# Substitutions in a nanobody against a Bacillus DUF2524 protein

The target is a DUF2524 domain-containing protein from Bacillus.

Target sequence: MELVQERKDDLNKKVMDKVQQLQVKFTQERTVELNDEMKQAMEEKIILESFISEQEGTIPDVVLVTLKQKIRRLNSDIKVCEARLKAYK

Starting nanobody, numbered sequentially rather than by an antibody scheme: QVQLVESGGGLVRTGGSLRLSCAASGSISGNRLDKWYRQAPGLQREWIATISSLGIKVYASSVEGRFTGSRENEETVYLYLNNLEPEDTAVYYCEVELYADGVSYWGQGTQVTVSS

In silico complex, binder last:
């Protein structure tokens, strides 16, 4: 009786420990992925902004609008990544 | 309210070097871009460098190879100016752009004067 309850308690603890290990591993993997996505979006944004800055006045208006729209999407992507990273803290 | 302070400007001879700094007076949290600009008298402001919080650095072609940006910490960024020429004479400004809010902060500028 007491030994059976002790075995159940040990098993429950082992399951909970394993669940925690898997949650930590998942969080670490998602954190790496989110940081990589954010870094890529930052790099793309910086490249586009530097191009616009150096070519100011020579970029056709329709191209400039398209580049600025892409930059706005990149800003949103970075914001989403940052918010998700905060959620894992 | 956060304020940015540029410093390190001054008078230097052609071929000289200076280190500019951009320091925040308060807490700025989150990922950001630290940008440097300059404005010579009578000219439009010119972008010269971008340093990201994740280590990406990009320079305008007019300064690449001579200027180097580095991030000291979350509050302070440096811009090293080497092999200075009279054409580099300008007021240098930093801008900090925060991604989460889409808000930018600007400093008051620091004067760099390069004599021949």
């Amino acid at each position: 009786m007491e030994l059976v309850q002790e075995r159940k308690d040990d098993l429950n603890k082992k399951v909970m420990d394993k669940v925690q290990q898997l949650q930590v591993k998942f969080t670490q993997e998602r954190t790496v992925e989110l940081n990589d996505e954010m870094k890529q979006a930052m790099e793309e944004k910086i490249i586009l902004e530097s191009f616009i800055s150096e070519q100011e006045g020579t970029i056709p208006d329709v191209v400039l609008v398209t580049l600025k729209q892409k930059i706005r999407r990149l800003n949103s992507d970075i914001k989403v990544c940052e918010a998700r990273l905060k959620a894992y803290k | 309210q956060v304020q940015l302070v540029e410093s390190g400007g001054g008078l230097v001879r052609t071929g000289g070097s200076l280190r500019l700094s951009c320091a925040a007076s308060g807490s700025i949290s989150g990922n950001r871009l630290d940008k440097w600009y300059r404005q010579a008298p009578g000219l439009q402001r010119e972008w010269i460098a971008t340093i990201s919080s994740l280590g990406i650095k990009v320079y305008a072609s007019s300064v690449e190879g001579r200027f180097t940006g580095s991030r000291e910490n979350e509050e302070t960024v440096y811009l090293y100016l080497n092999n200075l020429e009279p054409e580099d004479t300008a007021v240098y400004y930093c801008e900090v752009e925060l991604y989460a809010d889409g808000v930018s902060y600007w400093g008051q500028g620091t004067q760099v004067t390069v004599s021949s």

All structures and effects on binding described here come from computational prediction, not from laboratory tests.

## R32V and V58H

Q: How does the nanobody fare with R32V in CDR1 and V58H in CDR2?

A: The mutant scores far below the starting design, which remains the running best. Binder R32 originally grazes target M42, and binder V58 rests against target I46. The mutant cannot be placed reliably on the target, so its contacts are unknown and neither substitution can be singled out.

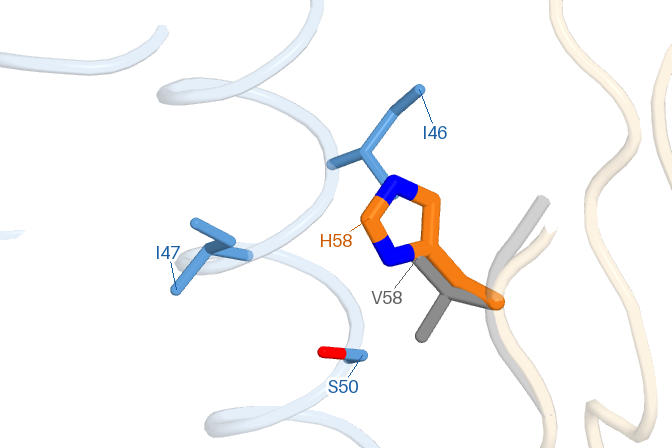
V58H near target I46, I47 and S50, with the mutant laid onto the earlier pose, the old side chain gray, the new one orange and target residues blue. Only one of the repeated predictions is pictured each time, with dashes for its possible hydrogen bonds; the text follows the consensus of the predictions, so the two can differ.

## I56M and A100S

Q: What happens with I56M in CDR2 and A100S in CDR3?

A: Predicted binding tightens, and both substitutions enter the running best. The longer, more flexible methionine keeps contact with target E43 and I46 while trading M42 for I47. Binder A100 only skims target K79 and E82, whereas S100 makes a backbone hydrogen bond to E82. Binder Y99 also gains a hydrogen bond to target K45. Either substitution, or both, could be responsible.

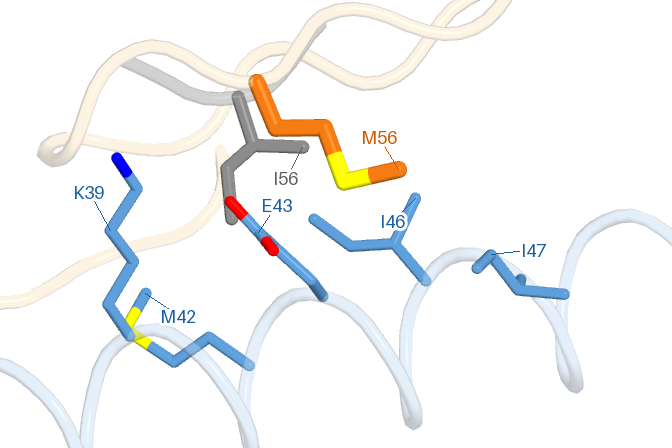
I56M with target K39, M42, E43, I46 and I47.

## L54P

Q: What does L54P do in CDR2?

A: It scores below the running best and is dropped. Proline touches target K39 and M42 just as leucine does, but binder M56 loses contact with target I46. The proline ring restricts the backbone and may shift its neighbors in the loop.

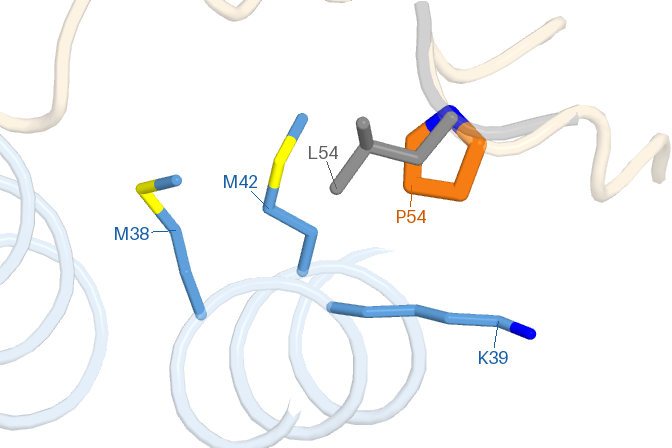
L54P with target M38, K39 and M42.

## M56R

Q: How does the charged CDR2 substitution M56R compare?

A: This mutant is predicted to bind more weakly, so methionine stays. Arginine still touches target E43 and I46 and adds a salt bridge to E43, but gives up I47. Elsewhere, binder N31 loses target M38, binder W47 loses target E54, and binder Y99 loses its hydrogen bond to target K45. An exposed salt bridge, competing with water, apparently cannot repay those losses.

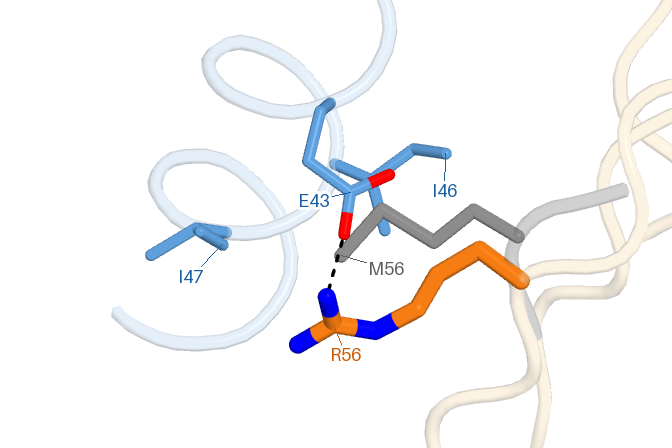
M56R with target E43, I46 and I47.

## L33I

Q: What follows from swapping isomers in CDR1 with L33I?

A: The mutant falls below the running best, which keeps its leucine. Binder L33 lies against target K45 and I46, and isoleucine touches both plus M42. The contacts do not explain the decline, though branching closer to the backbone may fit less comfortably.

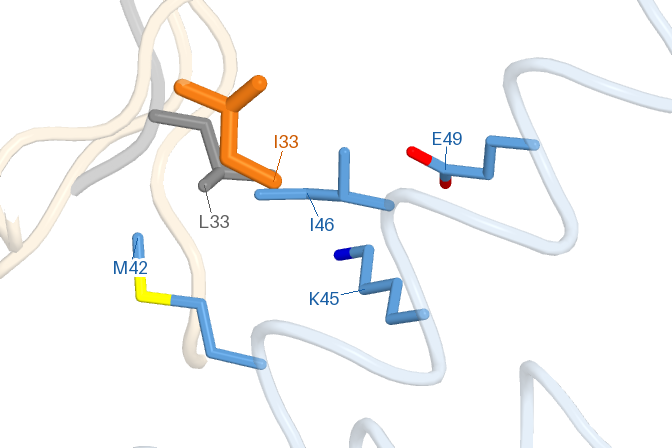
L33I with target M42, K45, I46 and E49.

## R32H and V58H

Q: What is the effect of R32H in CDR1 together with V58H in CDR2?

A: Binding is predicted to weaken, and neither substitution is kept. The histidines reproduce the old contacts, with binder H32 brushing target M42 and binder H58 against target I46. Binder M56 trades target I47 for M42. Both mutants containing V58H fare poorly, suggesting that a polar ring suits I46 less than valine does, but both also replace binder R32, so the cause remains open.

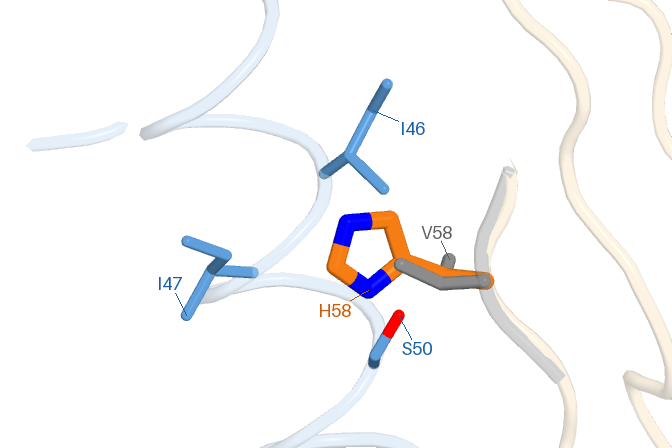
V58H with target I46, I47 and S50.

## E97A

Q: How does the design respond to E97A in CDR3?

A: It scores far below the running best, and glutamate is retained. Binder E97 forms a salt bridge with target K45, while also sitting near the like-charged target E49. Alanine removes both attraction and repulsion, and no dependable binding arrangement emerges. The salt bridge probably matters more than the repulsion.

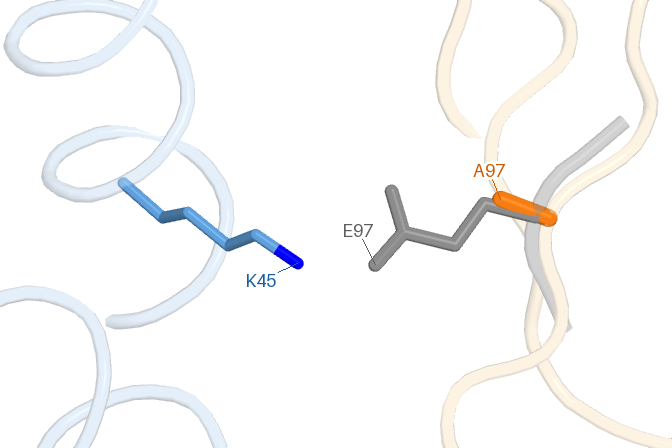
E97A with target K45.

## M56I and Y99F

Q: What comes of restoring isoleucine in CDR2 with M56I while making Y99F in CDR3?

A: The mutant scores about level with the running best and does not replace it. Binder I56 keeps target E43 and I46 but loses I47. Binder F99 keeps tyrosine's contacts with target M42, K45 and I78, without the hydrogen bond to K45. The backbone hydrogen bond to target E82 passes from binder S100 to N31, and binder K35 approaches the like-charged target K45. The substitutions could each be neutral, or they could cancel.

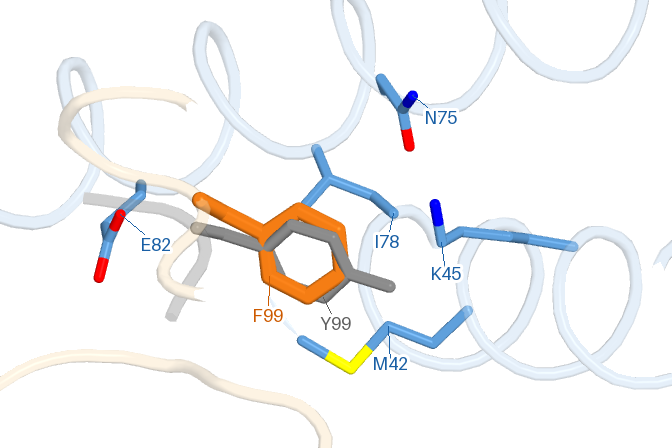
Y99F with target M42, K45, N75, I78 and E82.

## V58N and Y99W

Q: Where do V58N in CDR2 and Y99W in CDR3 leave the design?

A: They leave it far below the running best, and both are discarded. Beforehand, binder V58 touches target I46, and binder Y99 contacts target M42, K45 and I78, with a hydrogen bond to K45. The mutant's placement is too uncertain to interpret. Polar asparagine may suit I46 poorly, or tryptophan may be too bulky.

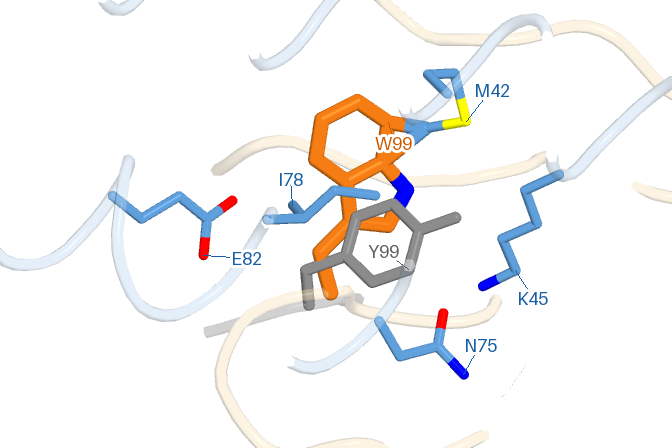
Y99W with target M42, K45, N75, I78 and E82.

## N31I and L54S

Q: What results from N31I in CDR1 combined with L54S in CDR2?

A: Much weaker binding is predicted, so the running best stands. Binder N31 touches target M38 and hydrogen-bonds to E82, while binder L54 lies against target K39 and M42. Isoleucine has no polar group, and serine offers little nonpolar surface. Either loss could matter, but the mutant yields no trustworthy complex to inspect.

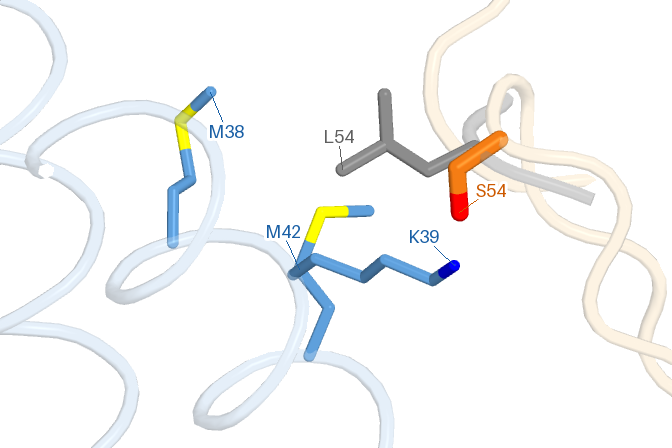
L54S near target M38, K39 and M42, with the mutant laid onto the earlier pose.

## L33F

Q: How does an aromatic ring fare in CDR1, through L33F?

A: The mutant scores far below the running best and is set aside. Like isoleucine, phenylalanine adds target M42 to leucine's contacts with K45 and I46. Both replacements touch more residues yet do worse, suggesting that this spot favors leucine's shape and accommodates a rigid ring especially badly.

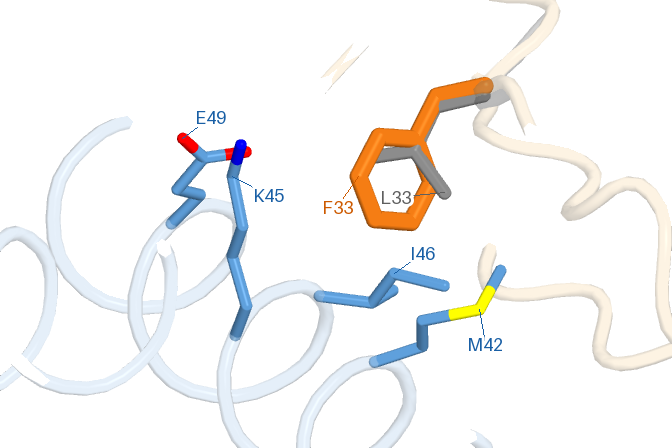
L33F with target M42, K45, I46 and E49.

## Y99F

Q: What does Y99F do by itself in CDR3?

A: This mutant is predicted to bind more tightly and becomes the running best. The ring stays against target M42, K45 and I78, while the hydrogen bond to K45 goes with the hydroxyl. Binder N31 gains a backbone hydrogen bond to target E82, and binder K35 nears the like-charged target K45. A fully nonpolar ring may better suit the methionine, the isoleucine and the lysine's hydrocarbon stem. The earlier tie now suggests that M56I offsets this gain.

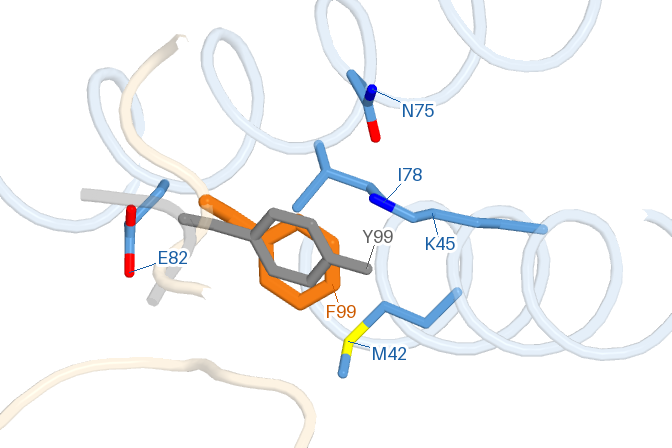
Y99F with target M42, K45, N75, I78 and E82.

## T50V

Q: What is the outcome of T50V in CDR2?

A: It scores above the running best and is carried forward. Valine has threonine's shape, with a methyl replacing the hydroxyl. The nanobody shifts on the target, and binder position 50 moves from target I46 to M42. Binder K35 and framework W47 now touch I46. Binder N31 gives up target M38 and its hydrogen bonds to E82, and meets K79 instead. Removing a polar group from a nonpolar patch plausibly helps, though the benefit may come from the whole rearrangement.

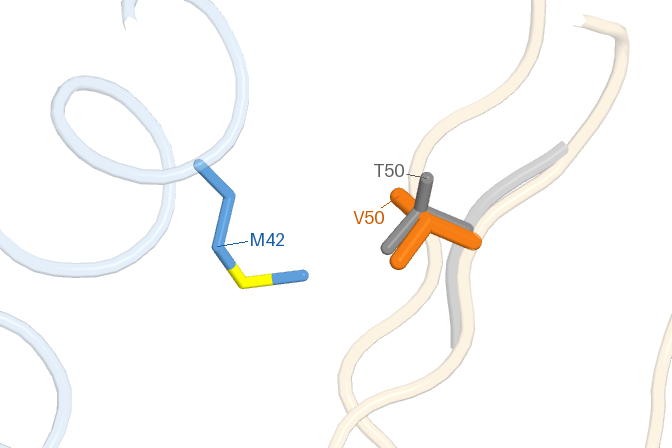
T50V with target M42, the old binder laid onto the new pose.

## N31P

Q: How does N31P in CDR1 affect the design?

A: Predicted binding becomes much weaker, and asparagine stays. Binder N31 rests against target K79, whereas proline only just reaches target E82. The drop seems large for one lost contact, so proline may also distort the loop.

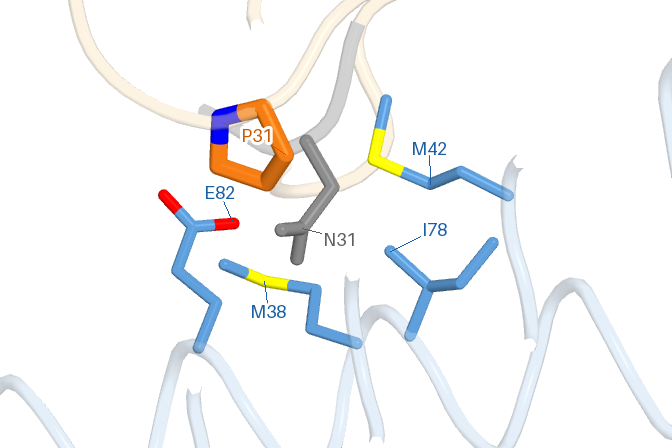
N31P with target M38, M42, I78 and E82, the old binder laid onto the new pose.

## E97Q

Q: What happens when E97Q puts an amide in place of the acid in CDR3?

A: The mutant lands far below the running best and is not adopted. Glutamine nearly matches glutamate in size and would relieve the repulsion from target E49, but it cannot form the salt bridge to target K45. As with alanine, the prediction settles on no reliable placement. Together, the two mutants point to the negative charge as the feature that matters.

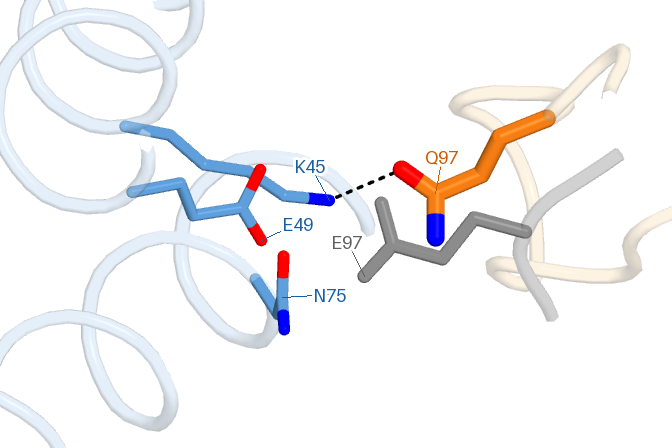
E97Q with target K45, E49 and N75.

## G102S

Q: What difference does G102S make in CDR3?

A: It scores below the running best, so glycine remains. Neither residue touches the target consistently, and contacts offer no explanation. Glycine may allow a backbone shape that serine adopts less easily.

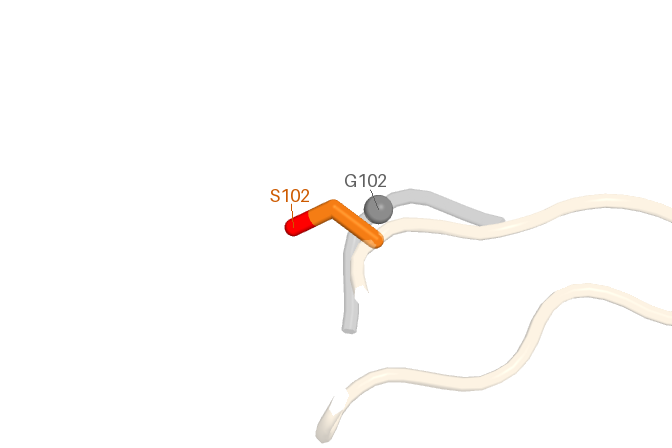
G102S, with no target residue close enough to be drawn.

## M56I

Q: How does M56I alone, in CDR2, compare with the running best?

A: The two score about the same, and methionine is kept. In the shifted pose, either residue contacts target N35, M38, K39 and M42, and with isoleucine, binder L33 also reaches target M42. Any earlier advantage of methionine may belong to the previous pose.

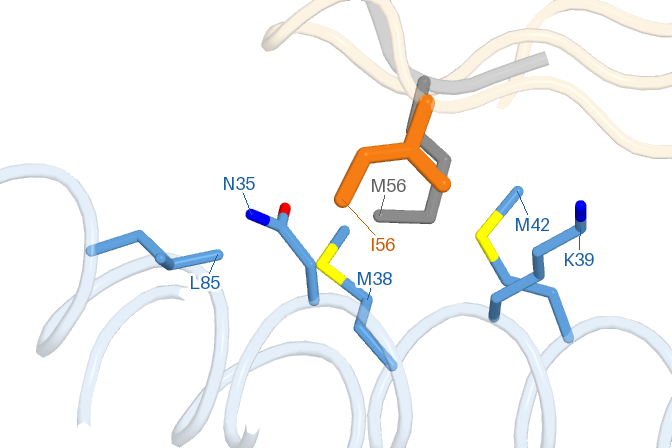
M56I with target N35, M38, K39, M42 and L85.

## The resulting design

The best design overall carries T50V, I56M, Y99F and A100S. It scores far above the starting nanobody, and its interface is predicted with moderate confidence.

Final sequence: QVQLVESGGGLVRTGGSLRLSCAASGSISGNRLDKWYRQAPGLQREWIAVISSLGMKVYASSVEGRFTGSRENEETVYLYLNNLEPEDTAVYYCEVELFSDGVSYWGQGTQVTVSS

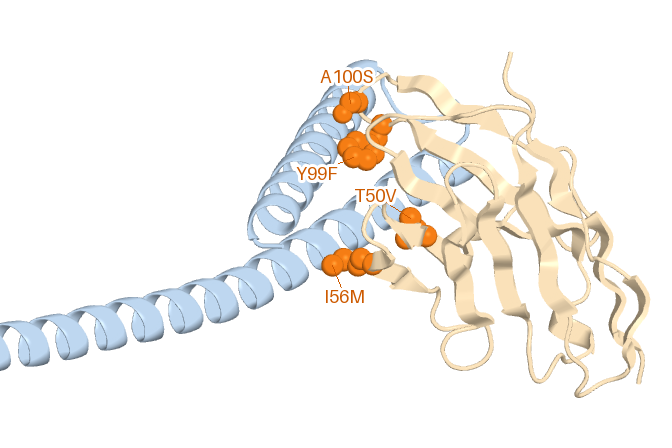
The whole final complex, with the target pale blue, the binder pale orange and side chains that differ from the start as orange spheres.

## What this target wants from a binder

The predictions favor a negative charge at binder position 97, paired with target K45 despite the nearby E49. Binder K35 forms a second salt bridge, to target E49, although no mutant tests it.

Around these charges, they favor nonpolar side chains of the appropriate size on the target's helices. These are valine at binder position 50 against target M42, methionine or isoleucine at 56 against target M38 and M42, and phenylalanine at 99 against target N75, I78 and K79. Binder N31 meets target K79, and framework W47 covers target I46.

Leucine is preferred at binder positions 33 and 54, although the alternatives are tested only before the pose shifts. In the final model, binder L33 touches target K45, and binder L54 touches target E82, L85 and K86. Binder V58 lies against target K39 and E43, but its value, like that of R32 and S100, is never isolated.

On the binder, the predictions argue against neutralizing E97, placing proline at 31 or 54, using isoleucine or phenylalanine at 33, putting arginine at 56 in the earlier pose, or exchanging G102 for serine. An extra contact or salt bridge does not by itself bring tighter predicted binding.